The surface this nanobody covered was a band of short strands and adjoining loops running across several repeats of leucine-rich repeat-containing protein 74A-like, from Ptychodera flava. It presented tryptophans and histidines mixed with glutamates, glutamines and threonines. All structures and binding effects here were predicted from computer models, and none was measured.

Target sequence: MIWLQHLDLSHNNIGDVGAESLSKGMENMTELEHLDLSHNNIGDVGAESLSKGMENMTGLWHLDLSHNNIGDVGAESLSKGMENMTWLQHLDLSHNNIGDVGAESLSKGMENMTELQHLDLSHNNIGDVGAESLSKGMESMTQLQHLDISLDNFDDVVLRV

Starting nanobody: QVQLQESGGGLVQAGGSLRLSCAASGNTSSITRTGWYRQAPGKEREFVAGIGFVSTLYADSVKGRFTISRDNAKNTVYLQMNSLKPEDTAVYYCAALVYAEYKKYWGQGTQVTVSS

Predicted complex (target, then binder):
Amino acid sequence: MIWLQHLDLSHNNIGDVGAESLSKGMENMTELEHLDLSHNNIGDVGAESLSKGMENMTGLWHLDLSHNNIGDVGAESLSKGMENMTWLQHLDLSHNNIGDVGAESLSKGMENMTELQHLDLSHNNIGDVGAESLSKGMESMTQLQHLDISLDNFDDVVLRV
Amino acid sequence: QVQLQESGGGLVQAGGSLRLSCAASGNTSSITRTGWYRQAPGKEREFVAGIGFVSTLYADSVKGRFTISRDNAKNTVYLQMNSLKPEDTAVYYCAALVYAEYKKYWGQGTQVTVSS
């Protein structure tokens, strides 16, 4: 278990309680490089639990938490768990409930992600204020190939930076 | 496809140094990071050090003793291992991640033996 490199539990019915149980099992997965928990029912409480289980995953290159119920409070918690993920190349938090406050928190957690190639925060509630905050966290992302922070139906609210 | 060839392993006394090389060939422009892993007898393979486009990462057990570097002209990544300890004894593997393929390519390994 502690040497596991790939964990994919996407498309399940994992809610906050399941996320807490999973987080405890994840605490010793320090060799993990790929984590996919997309398409579940994880909210802010589950995100806080997961943040604790992720704090030692410094070699992670792929993190997908898309299609969950994570809001600003959960985004703040995740930002703390992501601070040391300097090796991340793929981050997907699309289709959640993250607003400008959560985007500001994520901006801080992302500031050292210098290897990032893919960032998707689309289909959240991020407006101009959140987009400006994210632009500061993205300043070091010289390898970025894909960026999407658009709202539903391709509204171009976020590209003023 | 990517092929990796390690070299530079051997026997060294505790406190000594070795430099490992990982030469890459094939579609080397697609590599997004290269790392060193090691496997001691009876243990699982573990991460040692890695180098991306702009950053490096080290396991806590080797910080301050090992240095990873790259020569892009030779498509070669190096691991300088100083202040070696008997617990560093292992087969050392080079691995290259190709993000676009979601795939890691592995070398065949090189033995490092540190005697007391």

Numbering runs sequentially along each chain, with no antibody scheme applied. Mutations always refer to the binder, and each variant was made from and compared with the reference, meaning the best design up to that point.

Binding-wise, the L97→E/Y102→D variant was predicted to be severely impaired. In CDR3, L97 had rested against the target's W61, while Y102 had touched W61 and hydrogen-bonded to the target's H62 and H90. The variant could not be placed reliably, so its contacts were unknown. Two new carboxylates beside a tryptophan may have been costly to shield from water, but their effects could not be separated.

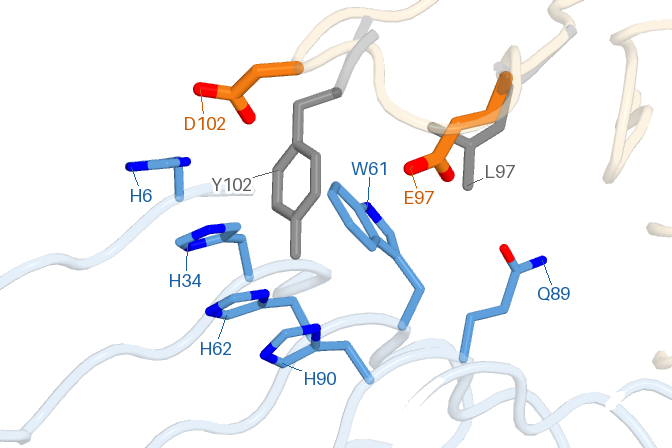
L97→E/Y102→D laid onto the reference pose near the target's W61, H62 and H90, with old side chains gray, new ones orange and target residues blue. These views use one predicted model apiece and draw its polar contacts as dashes; the discussion ignores those that don't recur across predictions.

With L57→K/Y102→V, modelled binding was greatly diminished. In CDR2, the lysine kept the leucine's contact with the target's W87 and hydrogen-bonded to its T58. The valine gave up the tyrosine's partners and touched the target's H6 instead. The binder's F47 also lost its backbone bond to the target's E31, suggesting that the whole nanobody had shifted.

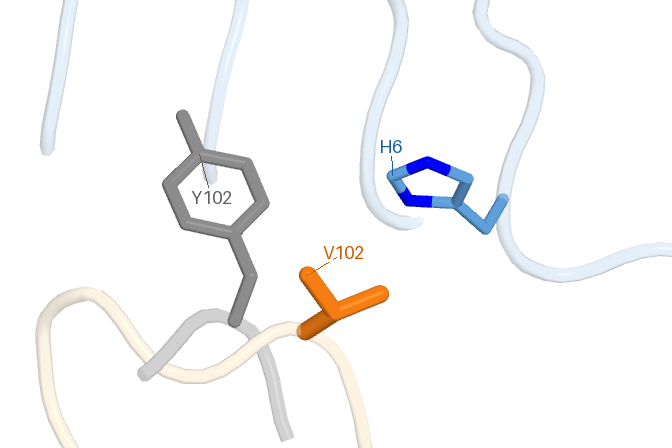
Y102→V beside the target's H6, with the old binder laid onto the new pose.

S55→T seemed to leave predicted affinity intact. This CDR2 serine bonded to the target's E115 through both backbone and hydroxyl. Threonine did the same and added a hydrogen bond to the target's W87, which brought no evident benefit. The serine stayed.

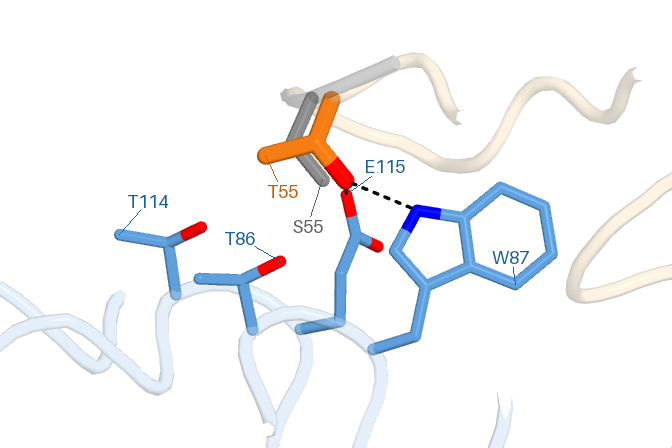
S55→T among the target's T86, W87, T114 and E115.

Introducing R33→G/Y102→D gave an improvement in predicted binding. In CDR1, R33 had lain against the target's W61 and W87 and bonded to the backbone of its G59, whereas glycine only grazed W87 and Q89. The aspartate at 102 stayed against W61 but traded the bonds to H62 and H90 for one to the target's H34. Elsewhere, the binder's T32 gained a backbone bond to Q89, and its Y99 left W61 and bonded to the target's H118. Removing two bulky side chains perhaps let the loops settle more comfortably, though neither could be credited separately here. Both mutations were carried into the new reference.

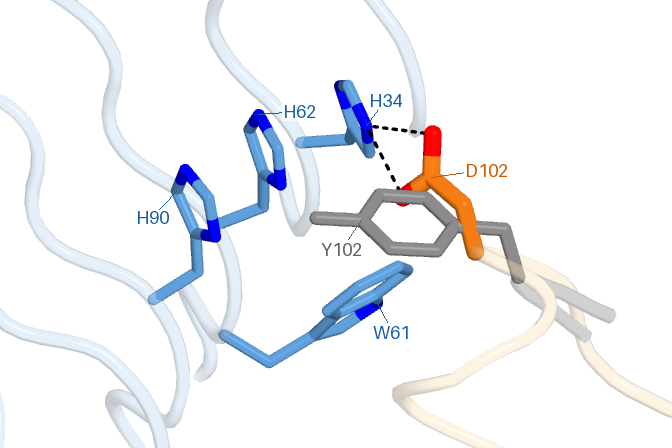
Y102→D with the target's H34, W61, H62 and H90.

In binding terms, the V54→P/L97→D variant was computed to be far weaker, and it had no dependable pose. V54 in CDR2 had touched the target's T114 and made a backbone bond to E115. Proline has no amide hydrogen to donate and restricts loop shape, while aspartate put a charge where L97 had met W61. Either could have been enough.

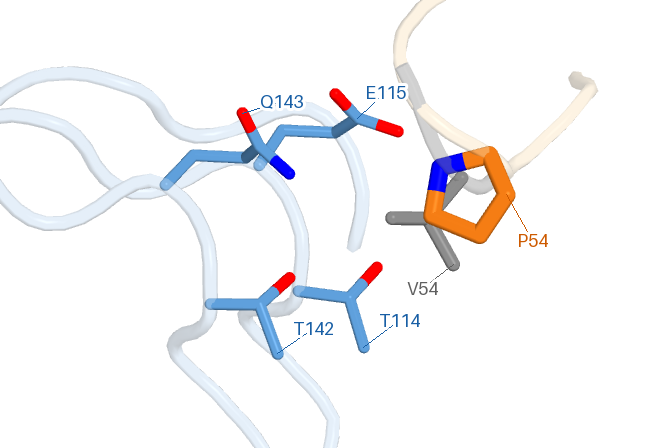
V54→P laid onto the reference pose near the target's T114, E115, T142 and Q143.

For I51→D/D102→I, predicted binding fell sharply, and the model could not settle on a complex. Isoleucine at 102 could not keep the side-chain bond to the target's H34. I51, at the start of CDR2, had hardly reached the target's W87, but this residue usually points into the nanobody core, where a charge could disturb the fold.

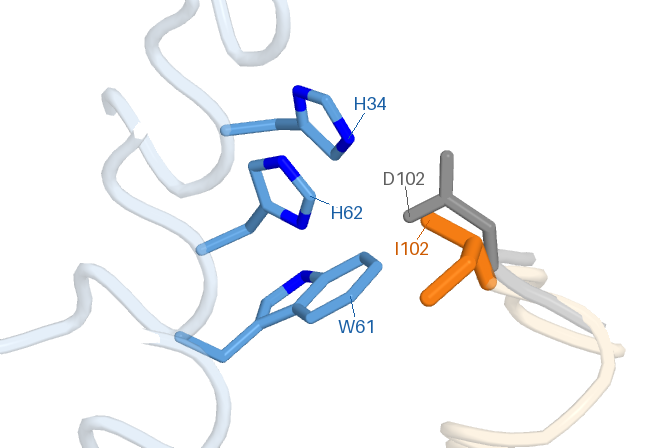
D102→I laid onto the reference pose near the target's H34, W61 and H62.

I51→L/G52→A appeared to diminish predicted affinity drastically, again without a trustworthy pose. Both original residues had only brushed the target, I51 at W87 and G52 at W87 and E115, so lost contacts explained little. CDR2 may have needed isoleucine's branching for support, or glycine's small size and backbone freedom.

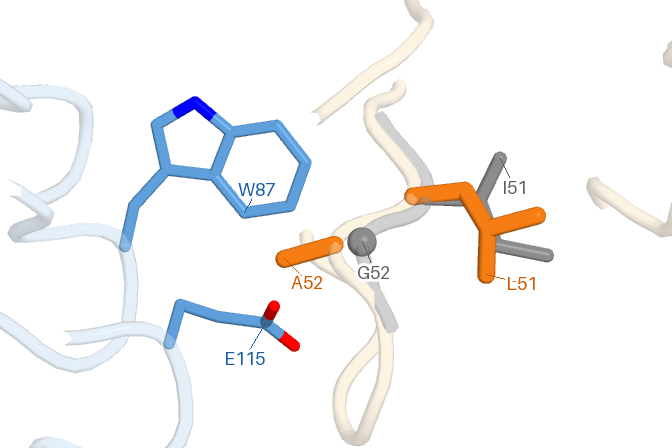
I51→L/G52→A laid onto the reference pose beside the target's W87 and E115.

Combining S55→T/D102→L produced no real shift in modelled binding. Threonine again preserved the bonds to the target's E115, and leucine kept contact with W61 while losing the bond to H34. The binder's Y99 returned to W61 and released H118, and its K104 lost a bond to the target's Q5. Since threonine alone had been neutral earlier, the H34 bond looked dispensable in this background. Neither mutation was kept.

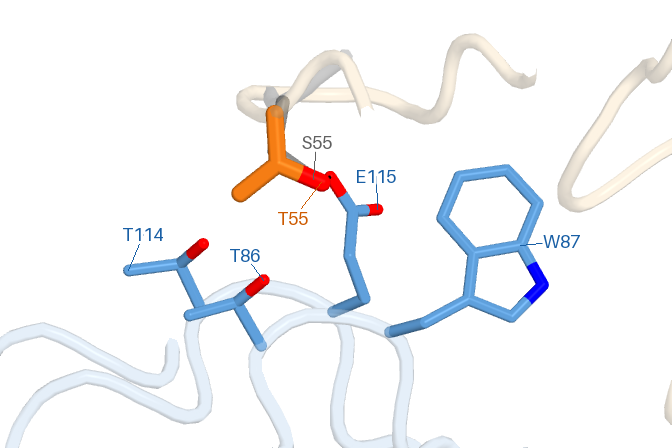
S55→T, from the S55→T/D102→L variant, near the target's T86, W87, T114 and E115.

As for binding, the V54→G variant was predicted to be impaired. The backbone bond to the target's E115 survived, but the side-chain contact with T114 disappeared. Valine therefore seemed to contribute in its own right, by covering that threonine and perhaps by stiffening CDR2.

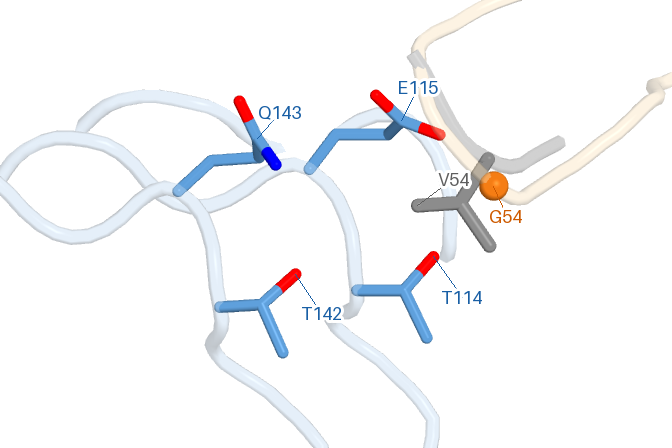
V54→G opposite the target's T114, E115, T142 and Q143.

With Y99→L, computed binding was enhanced. This CDR3 tyrosine had touched the target's Q89, H90, Q117 and H118, hydrogen-bonding to the histidines. Leucine abandoned the histidines, kept the glutamines and gained W61. The binder's T32 now nestled against Q117, and its D102 against H34. A compact hydrophobic group on the tryptophan was apparently worth more than polar bonds for which water could compete. This became the reference.

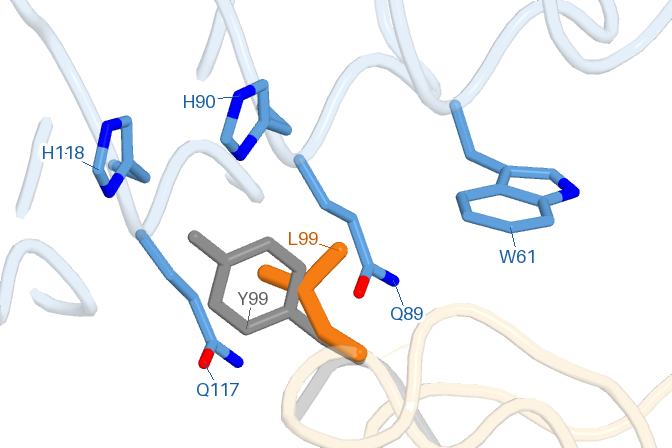
Y99→L among the target's W61, Q89, H90, Q117 and H118.

F53→S/L99→K looked set to reduce affinity heavily, and no credible complex emerged. In CDR2, F53 had leaned on the target's Q143 while its backbone bonded to E115. Serine removed the ring, and lysine introduced a charge where leucine had covered W61, Q89 and Q117. Losing nonpolar cover in both loops was a plausible cause.

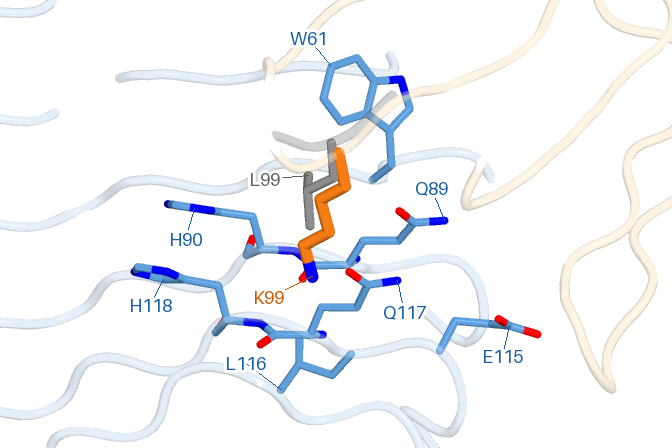
L99→K laid onto the reference pose near the target's W61, Q89, H90 and Q117.

Restoring the starting residue with D102→Y brought a large decline in predicted binding. Tyrosine lay against the target's W61, H62 and H90, but it lost H34 and did not recover its original hydrogen bonds. This single change showed that aspartate was much preferred alongside the binder's G33 and L99. Given that leucine had been tolerated earlier, the ring's bulk may have mattered as much as the missing bond.

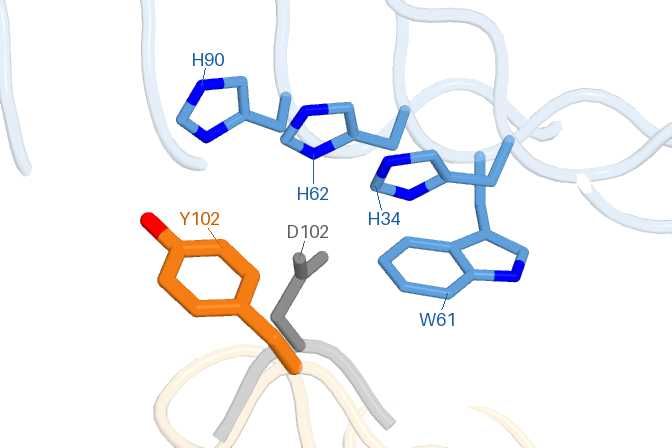
D102→Y with the target's H34, W61, H62 and H90.

Binding by the F53→T/L99→S variant was expected to be weaker. Threonine retained the backbone bond to the target's E115 and the contact with Q143. Serine hydrogen-bonded to the target's Q89 but reached neither W61 nor Q117. The contacts pointed toward position 99, although a cost from losing the phenylalanine ring could not be excluded.

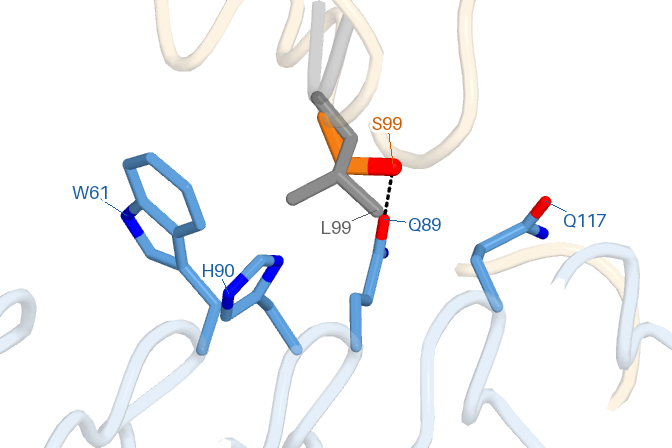
L99→S near the target's W61, Q89, H90 and Q117.

For L97→I/K104→I, modelled binding was badly diminished, with no reliable placement. K104 in CDR3 had formed a salt bridge with the target's E33 and a hydrogen bond to its Q5, neither of which isoleucine's side chain can make. Branching closer to the backbone at 97 may also have spoiled the fit against W61.

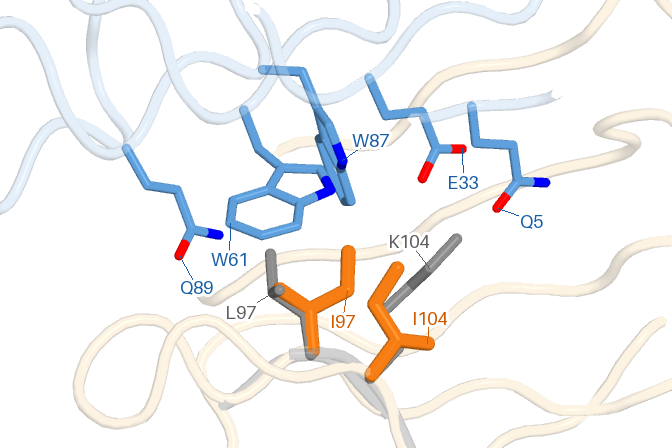
L97→I/K104→I laid onto the reference pose near the target's Q5, E33, W61 and W87.

G52→R/D102→L seemed to cut predicted affinity severely, and the pose was again uncertain. Leucine could not hydrogen-bond to the target's H34, but it had been tolerated at 102 before, albeit with tyrosine at 99. Suspicion thus fell mainly on the arginine, which needed far more room than glycine had occupied beside the target's W87 and E115.

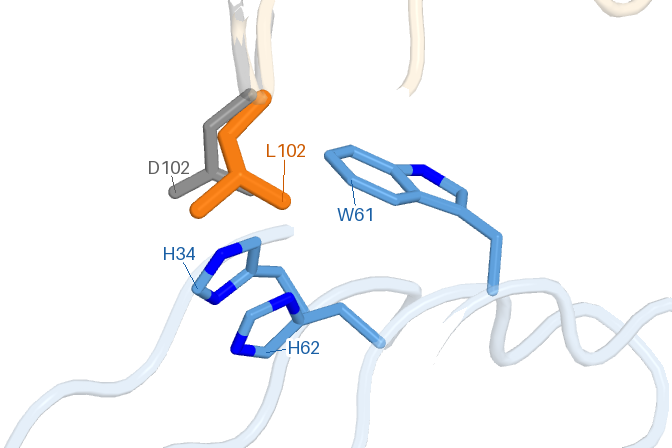
D102→L laid onto the reference pose near the target's H34, W61 and H62.

The best design overall carried R33→G/Y99→L/Y102→D. It had a confidently modelled interface and was predicted to bind far better than the starting nanobody.

Final nanobody: QVQLQESGGGLVQAGGSLRLSCAASGNTSSITGTGWYRQAPGKEREFVAGIGFVSTLYADSVKGRFTISRDNAKNTVYLQMNSLKPEDTAVYYCAALVLAEDKKYWGQGTQVTVSS

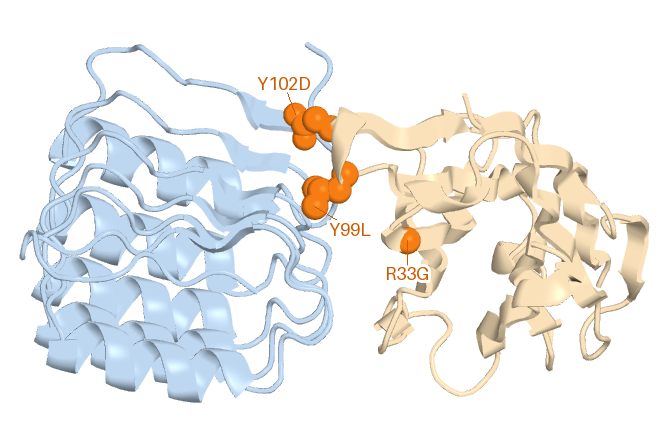
The final complex, with the target pale blue, the binder pale orange and the side chains changed from the start as orange spheres.

Taken together, the predictions favored moderately sized side chains around the target's W61: leucine at binder positions 97 and 99, and aspartate at 102 reaching toward the target's H34. Tyrosine did worse at both 99 and 102, although leucine was acceptable at 102 in one background. Glycine at binder position 33 belonged to this arrangement but was never tested alone.

On one side of that patch, the favored CDR2 bonded to the target's E115 through the backbone of residues 53 to 55, with valine at 54 covering T114 and serine or threonine supplying a hydroxyl at 55. The binder's F53 met Q143, its L57 met T58 and W87, and its T32 bonded to Q89. On the other side, the binder's K104 and framework Y37 engaged the target's E33, and the F47 backbone held the target's E31. The binder's E46 sat close to that same E31, a possible repulsion that went untested.

The changes to avoid, according to these predictions, were stripping the side chain from 54 and returning the tyrosines to 99 or 102. Charges at 57, 97 or 99, loss of F53 or K104, proline at 54 and substitutions at 51 or 52 also looked risky, though that evidence came only from paired mutations.